A glutamate in a loop stands out at this site, with several nanobody side chains gathered around it. It belongs to the target, a DUF3888 domain-containing protein from Bacillales, shown here as what may be a single domain.

Target sequence: MGQEILEATKTYYGESRLFDSERVIDIVRDEFDDKYDITVQIVTFEGPRMPPYGFDTITLRVPGFEVIKYEHKDVSDITKLPLEAN

Starting nanobody: QVQLQESGGGLVQAGDSLRLSCAASGRTFSIYYVGWFRQAPGKEREFVAGINWSSGRTHYADFVKGRFTISRDNVKNTVYLQMNSLKPEDTAVYYCAAVDESSGSEYARSWDYWGQGTQVTVSS

All structures and binding effects here are model predictions, and experiments might show something different. Numbering is sequential along each chain and follows no antibody scheme.

That glutamate is target Glu46, initially contacted by binder Tyr32 and Tyr33 in CDR1 and Asn52 and Arg57 in CDR2. CDR3 lies along the target strand from Leu18 to Asp20. Each candidate edits the reference, the best design so far, and is compared with it. Residues belong to the binder unless marked as the target's.

## Candidate 1

Q: What follows from Tyr32 to His in CDR1 and Glu106 to Met in CDR3?

A: Predicted affinity increases, and both edits are kept. Glu106 had no stable contact, whereas Met106 lies against target Leu6, Ser16, Arg17 and Leu18 and forms a backbone hydrogen bond with target Phe19. His32 retains only part of the tyrosine's contacts. The new hydrophobic packing is a plausible cause, though neither edit is tested alone.

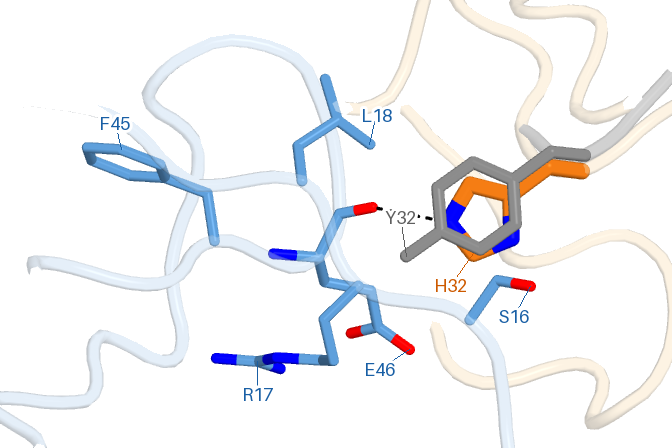
Tyr32 to His, with the old side chain gray, the new one orange, and target residues including Ser16, Leu18 and Glu46 blue. Throughout, dashed lines are the polar contacts of just the one model drawn; a bond that most other predictions lack is treated as absent in the text.

## Candidate 2

Q: How does Arg57 to Tyr fare alongside Met106 to Leu?

A: The pair ranks worse and is dropped. Leu106 reproduces the methionine's contacts, but Tyr57 cannot form the arginine's salt bridges to target Glu15 and Glu46, which is probably the cost.

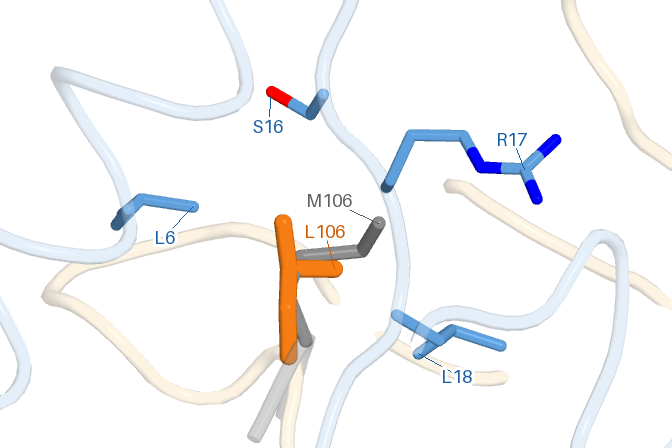
Met106 to Leu beside target Leu6, Ser16, Arg17 and Leu18.

## Candidate 3

Q: What if CDR3 takes Tyr107 to Ile, Ala108 to Arg and Arg109 to Pro?

A: Computed binding goes up, and all three enter the reference. Positions 107 and 108 previously only grazed the target. Now Ile107 meets target Gly2, Leu6 and Phe19, while Arg108 pairs its backbone with target Phe19 and its charge with target Glu22. Pro109 trades salt bridges for packing against target Leu18, Asp20 and Pro48, and removes a positive charge near target Arg49. Any of these may contribute.

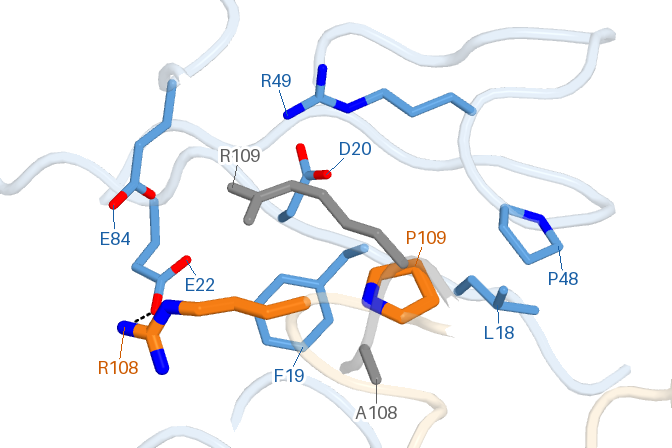
Arg109 to Pro and Ala108 to Arg near target Leu18, Asp20, Glu22 and Pro48.

## Candidate 4

Q: What comes of His32 to Thr, Tyr33 to Phe and, in CDR2, Ser55 to Arg?

A: They are predicted to be strongly deleterious, so the reference stands. Phe33 preserves the ring contacts and Arg55 gains a salt bridge to target Glu15, but Thr32 loses hold of target Ser16, Leu18 and Glu46. That loss may outweigh the added attraction.

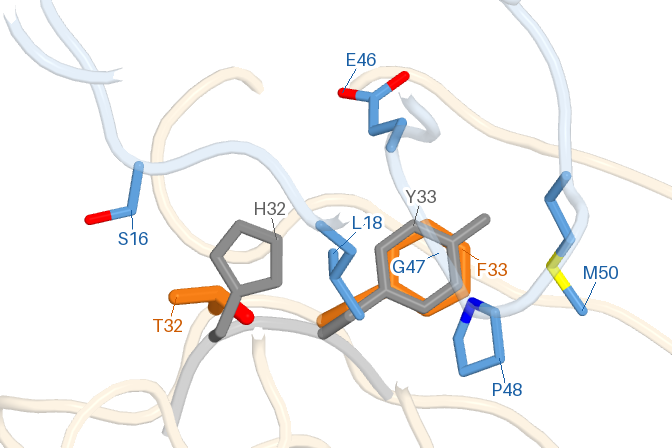
Tyr33 to Phe and His32 to Thr with target Ser16, Leu18, Glu46 and Met50.

## Candidate 5

Q: How about Tyr33 to Lys with Met106 to Ile?

A: This candidate ranks far worse and is set aside. The original residues packed against the target's Glu46 loop and Leu18 region, but the variant cannot be placed reliably, so contacts cannot explain the result.

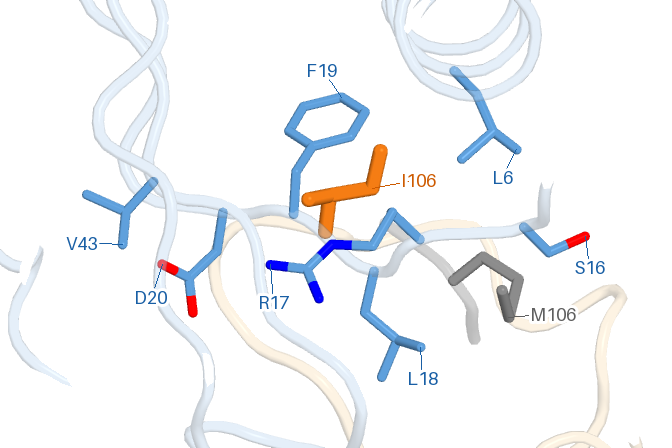
Met106 to Ile, overlaid on the earlier design's pose, near target Leu6, Leu18 and Phe19.

## Candidate 6

Q: What do Ser55 to Tyr, Arg57 to Lys and Arg108 to Trp do together?

A: They are expected to reduce affinity and are not adopted. Tyr55 reaches target Glu15, and Trp108 exchanges a salt bridge for broader packing. Lys57 still pairs with target Glu46, but loses target Glu15 and sits near the positive target Arg17. Poorer charge pairing may be responsible.

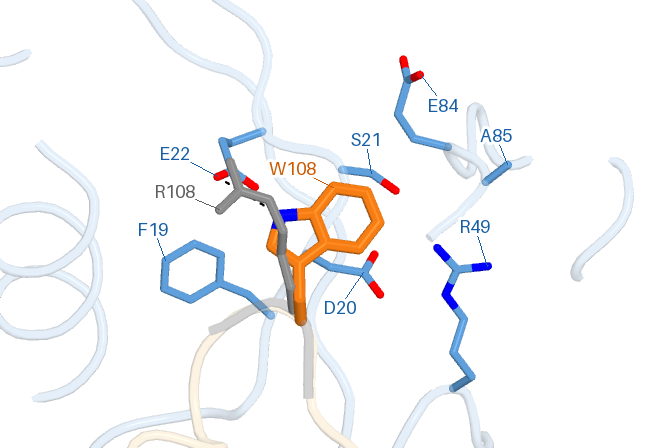
Arg108 to Trp among target Asp20, Ser21, Glu22 and Glu84.

## Candidate 7

Q: And Ser55 to Tyr alone?

A: It is predicted to be beneficial and is carried forward. Serine only brushed target Glu46, while the larger ring rests against target Glu15, probably covering more surface. This suggests the previous setback involved the edits at 57 or 108.

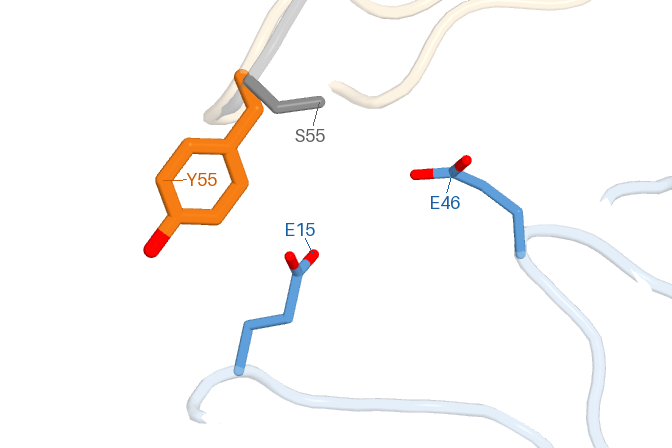
Ser55 to Tyr beside target Glu15 and Glu46.

## Candidate 8

Q: What is the effect of Ile107 to Asn?

A: Predicted affinity decreases, so isoleucine stays. Asparagine gains a hydrogen bond to target Glu22 but gives up Gly2 and Leu6 on the target helix. This patch appears to prefer a nonpolar partner.

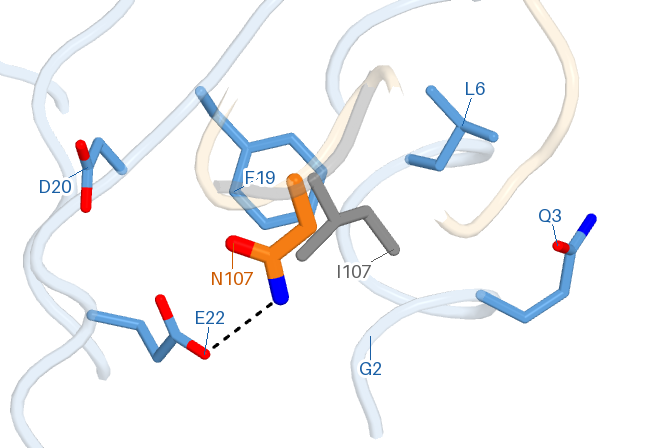
Ile107 to Asn with target Gly2, Leu6, Phe19 and Glu22.

## Candidate 9

Q: Where do Met106 to Tyr, Arg108 to Ala and Trp111 to Phe, all in CDR3, lead?

A: Computed binding goes down sharply, and none is kept. Tyr106 and Phe111 retain their predecessors' partners, but Ala108 loses the reference's salt bridges to target Glu22 and Glu84. The missing charge is one likely contributor.

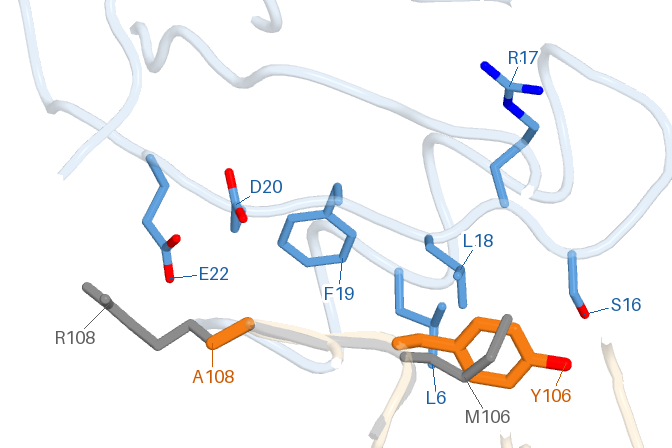
Met106 to Tyr and Arg108 to Ala near target Leu6, Leu18, Phe19 and Glu22.

## Candidate 10

Q: What happens with Tyr55 to Gly?

A: It ranks worse, and tyrosine remains. Packing against target Glu15 disappears, and His32 loses contacts too. New hydrogen bonds from Asn52 and Ser54 to that glutamate apparently do not compensate.

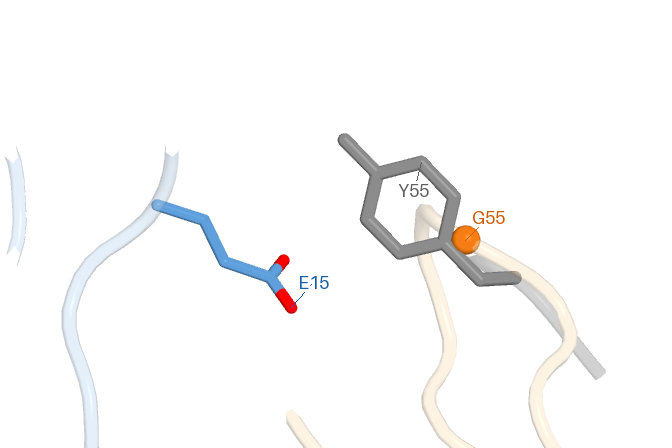
Tyr55 to Gly next to target Glu15.

## Candidate 11

Q: What if Tyr33 to Arg accompanies Tyr55 to Gly?

A: Predicted affinity decreases greatly, leaving the reference unchanged. Arg33 forms a salt bridge with target Glu46 but abandons the ring's packing against target Gly47 and Met50. The drop exceeds that for Gly55 alone, suggesting that charge is a poor substitute for this ring.

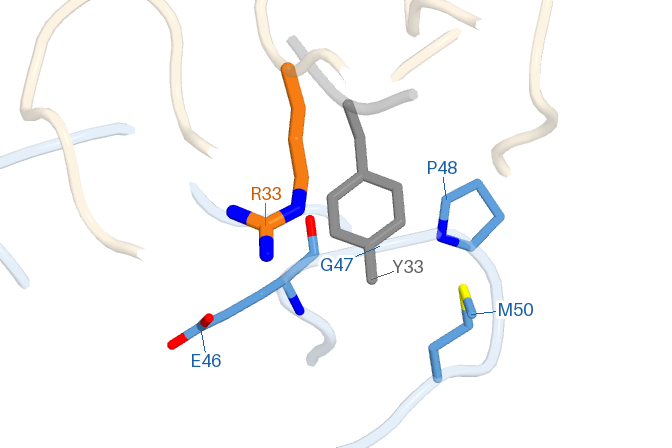
Tyr33 to Arg by target Glu46, Gly47, Pro48 and Met50.

## Candidate 12

Q: How do Tyr33 to His, Tyr55 to Arg and Ile107 to Val compare with the reference?

A: They rank far worse and are discarded. Arg55 pairs with target Glu15, but His33 no longer reaches target Met50, and Val107 misses target Gly2 and Leu6. The two smaller side chains may leave the interface underfilled.

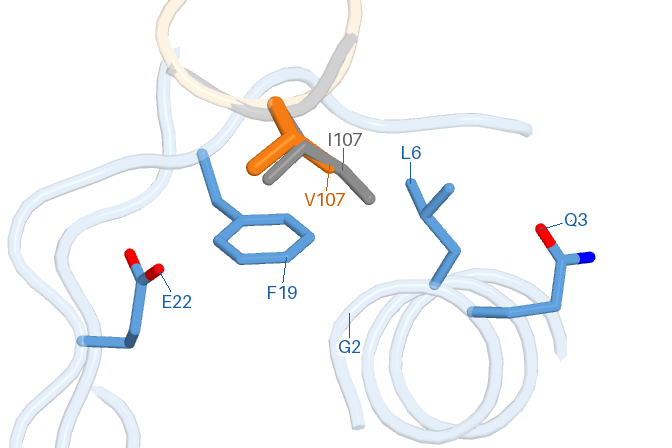
Ile107 to Val near target Gly2, Leu6 and Phe19.

## Candidate 13

Q: What about Tyr33 to Ala with Glu101 to Leu in CDR3?

A: The combination is predicted to be deleterious and is not retained. Ala33 hardly reaches the target loop, and Leu101 loses the hydrogen bond to target Ser16. Either loss could matter.

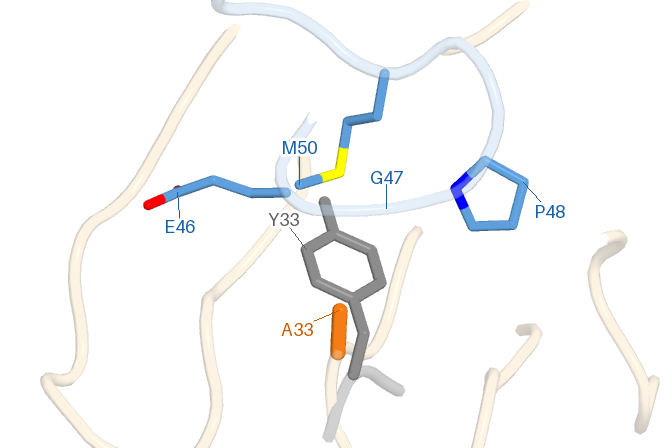
Tyr33 to Ala with target Glu46, Gly47 and Met50.

## Candidate 14

Q: What does Arg57 to Tyr do by itself?

A: It is expected to reduce affinity substantially, so arginine stays. The salt bridges to target Glu15 and Glu46 give way to a glancing contact with the latter. A neutral ring seems ill suited to this acidic pair.

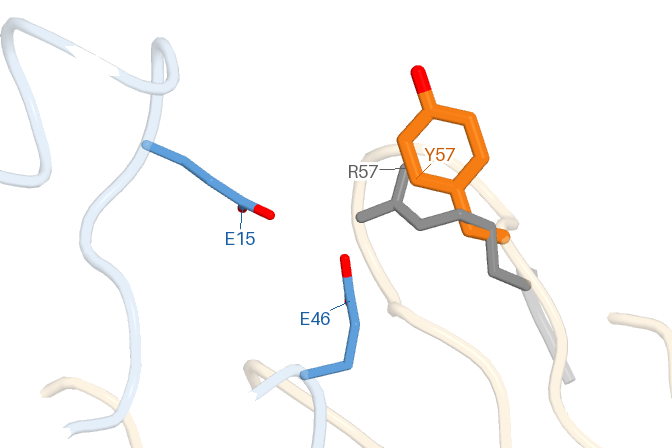
Arg57 to Tyr beside target Glu15 and Glu46.

## Candidate 15

Q: How does Asn52 to Asp turn out?

A: Computed binding goes down, and the edit is dropped. Asparagine hydrogen-bonded to target Glu46. Aspartate has a similar shape but puts a negative charge beside it, probably causing repulsion.

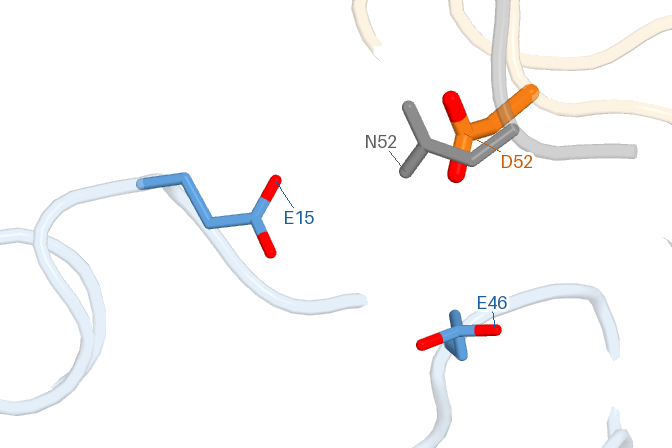
Asn52 to Asp near target Glu15 and Glu46.

## Candidate 16

Q: What results from Arg57 to Ser?

A: Predicted affinity decreases steeply, and the reference holds. Serine hydrogen-bonds to target Glu46, but a small neutral group apparently cannot replace the salt bridges.

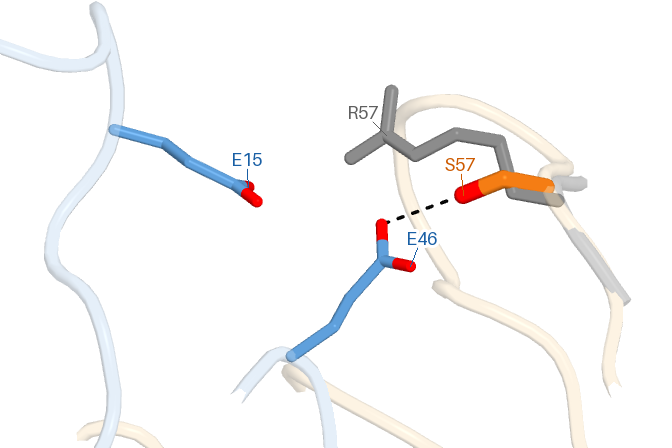
Arg57 to Ser with target Glu15 and Glu46.

## Candidate 17

Q: What if Tyr33 to Glu is paired with Met106 to Tyr?

A: The pair is predicted to be highly deleterious and is left behind. Tyr106 keeps most of the methionine's contacts. Glu33 loses target Met50 and approaches the like-charged target Glu46, which may explain why His32 and Asn52 lose their hydrogen bonds there.

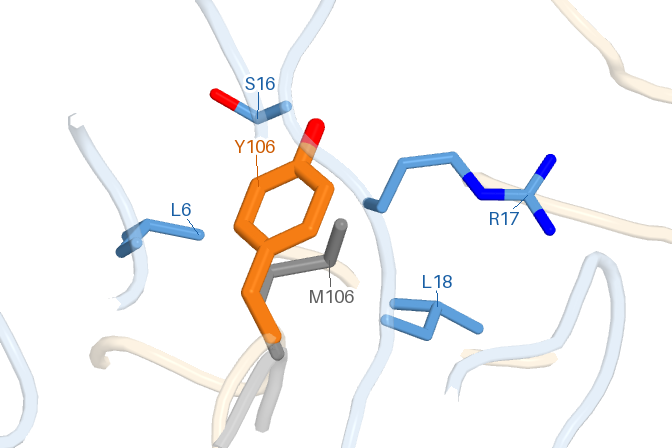
Met106 to Tyr beside target Leu6, Ser16, Arg17 and Leu18.

## Candidate 18

Q: And Tyr33 to Glu with His59 to Tyr in CDR2?

A: This also ranks far worse and is not kept. Tyr59 contacts target Glu46 and Gly47 in place of target Pro51, while Glu33 only skims the surface. His32 and Asn52 lose the same hydrogen bonds, which points tentatively to the shared edit.

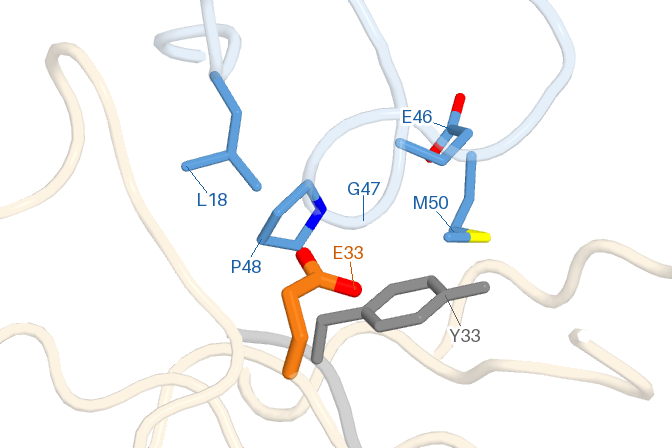
Tyr33 to Glu near target Leu18, Glu46, Gly47 and Met50.

## Candidate 19

Q: How does Arg57 to Gln fare?

A: Computed binding goes down markedly, so arginine is retained. Glutamine is long and polar, yet forms no salt bridge and scarcely meets target Glu46. Charge again appears to matter.

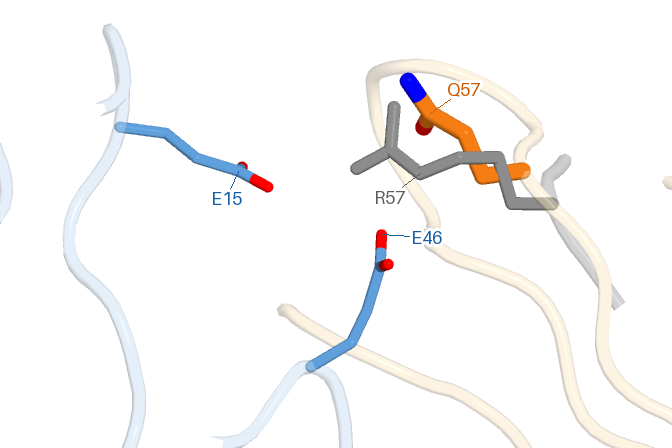
Arg57 to Gln by target Glu15 and Glu46.

## The resulting design

Candidate 7 is the best overall and ranks far better than the start, with a confidently predicted interface. It carries Tyr32 to His, Ser55 to Tyr, Glu106 to Met, Tyr107 to Ile, Ala108 to Arg and Arg109 to Pro.

Final nanobody: QVQLQESGGGLVQAGDSLRLSCAASGRTFSIHYVGWFRQAPGKEREFVAGINWSYGRTHYADFVKGRFTISRDNVKNTVYLQMNSLKPEDTAVYYCAAVDESSGSMIRPSWDYWGQGTQVTVSS

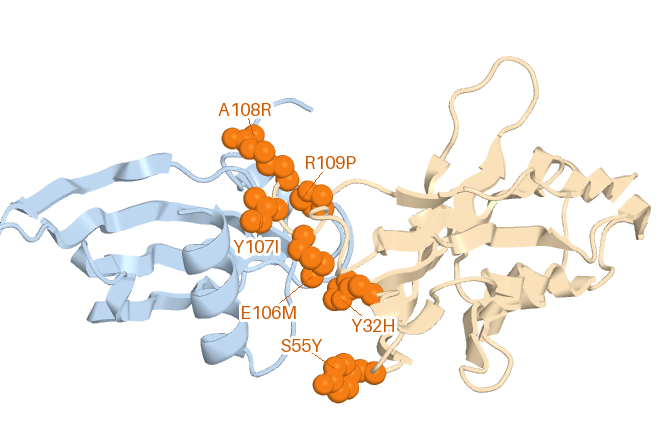
The final complex, with the target pale blue, the binder pale orange and side chains that differ from the start as orange spheres.

Around target Glu15 and Glu46, the predictions favor arginine at binder position 57 to reach both acids, a neutral hydrogen-bonding amide at 52 and a tyrosine ring at 55. His32 and Tyr33 appear to complete this patch, although they are only ever edited in combinations.

Along the target strand and helix, the predictions favor hydrophobic Met106 and Ile107, with backbone bonds from 106 and 108 to target Phe19. Arg108 supplies positive charge for target Glu22 and Glu84, and Pro109 packs compactly beside it. Of these four positions, only 107 is tested alone.

The changes to avoid, by these predictions, are removing the charge at 57, placing acidic side chains near target Glu46, replacing Tyr33, and making 107 smaller or polar.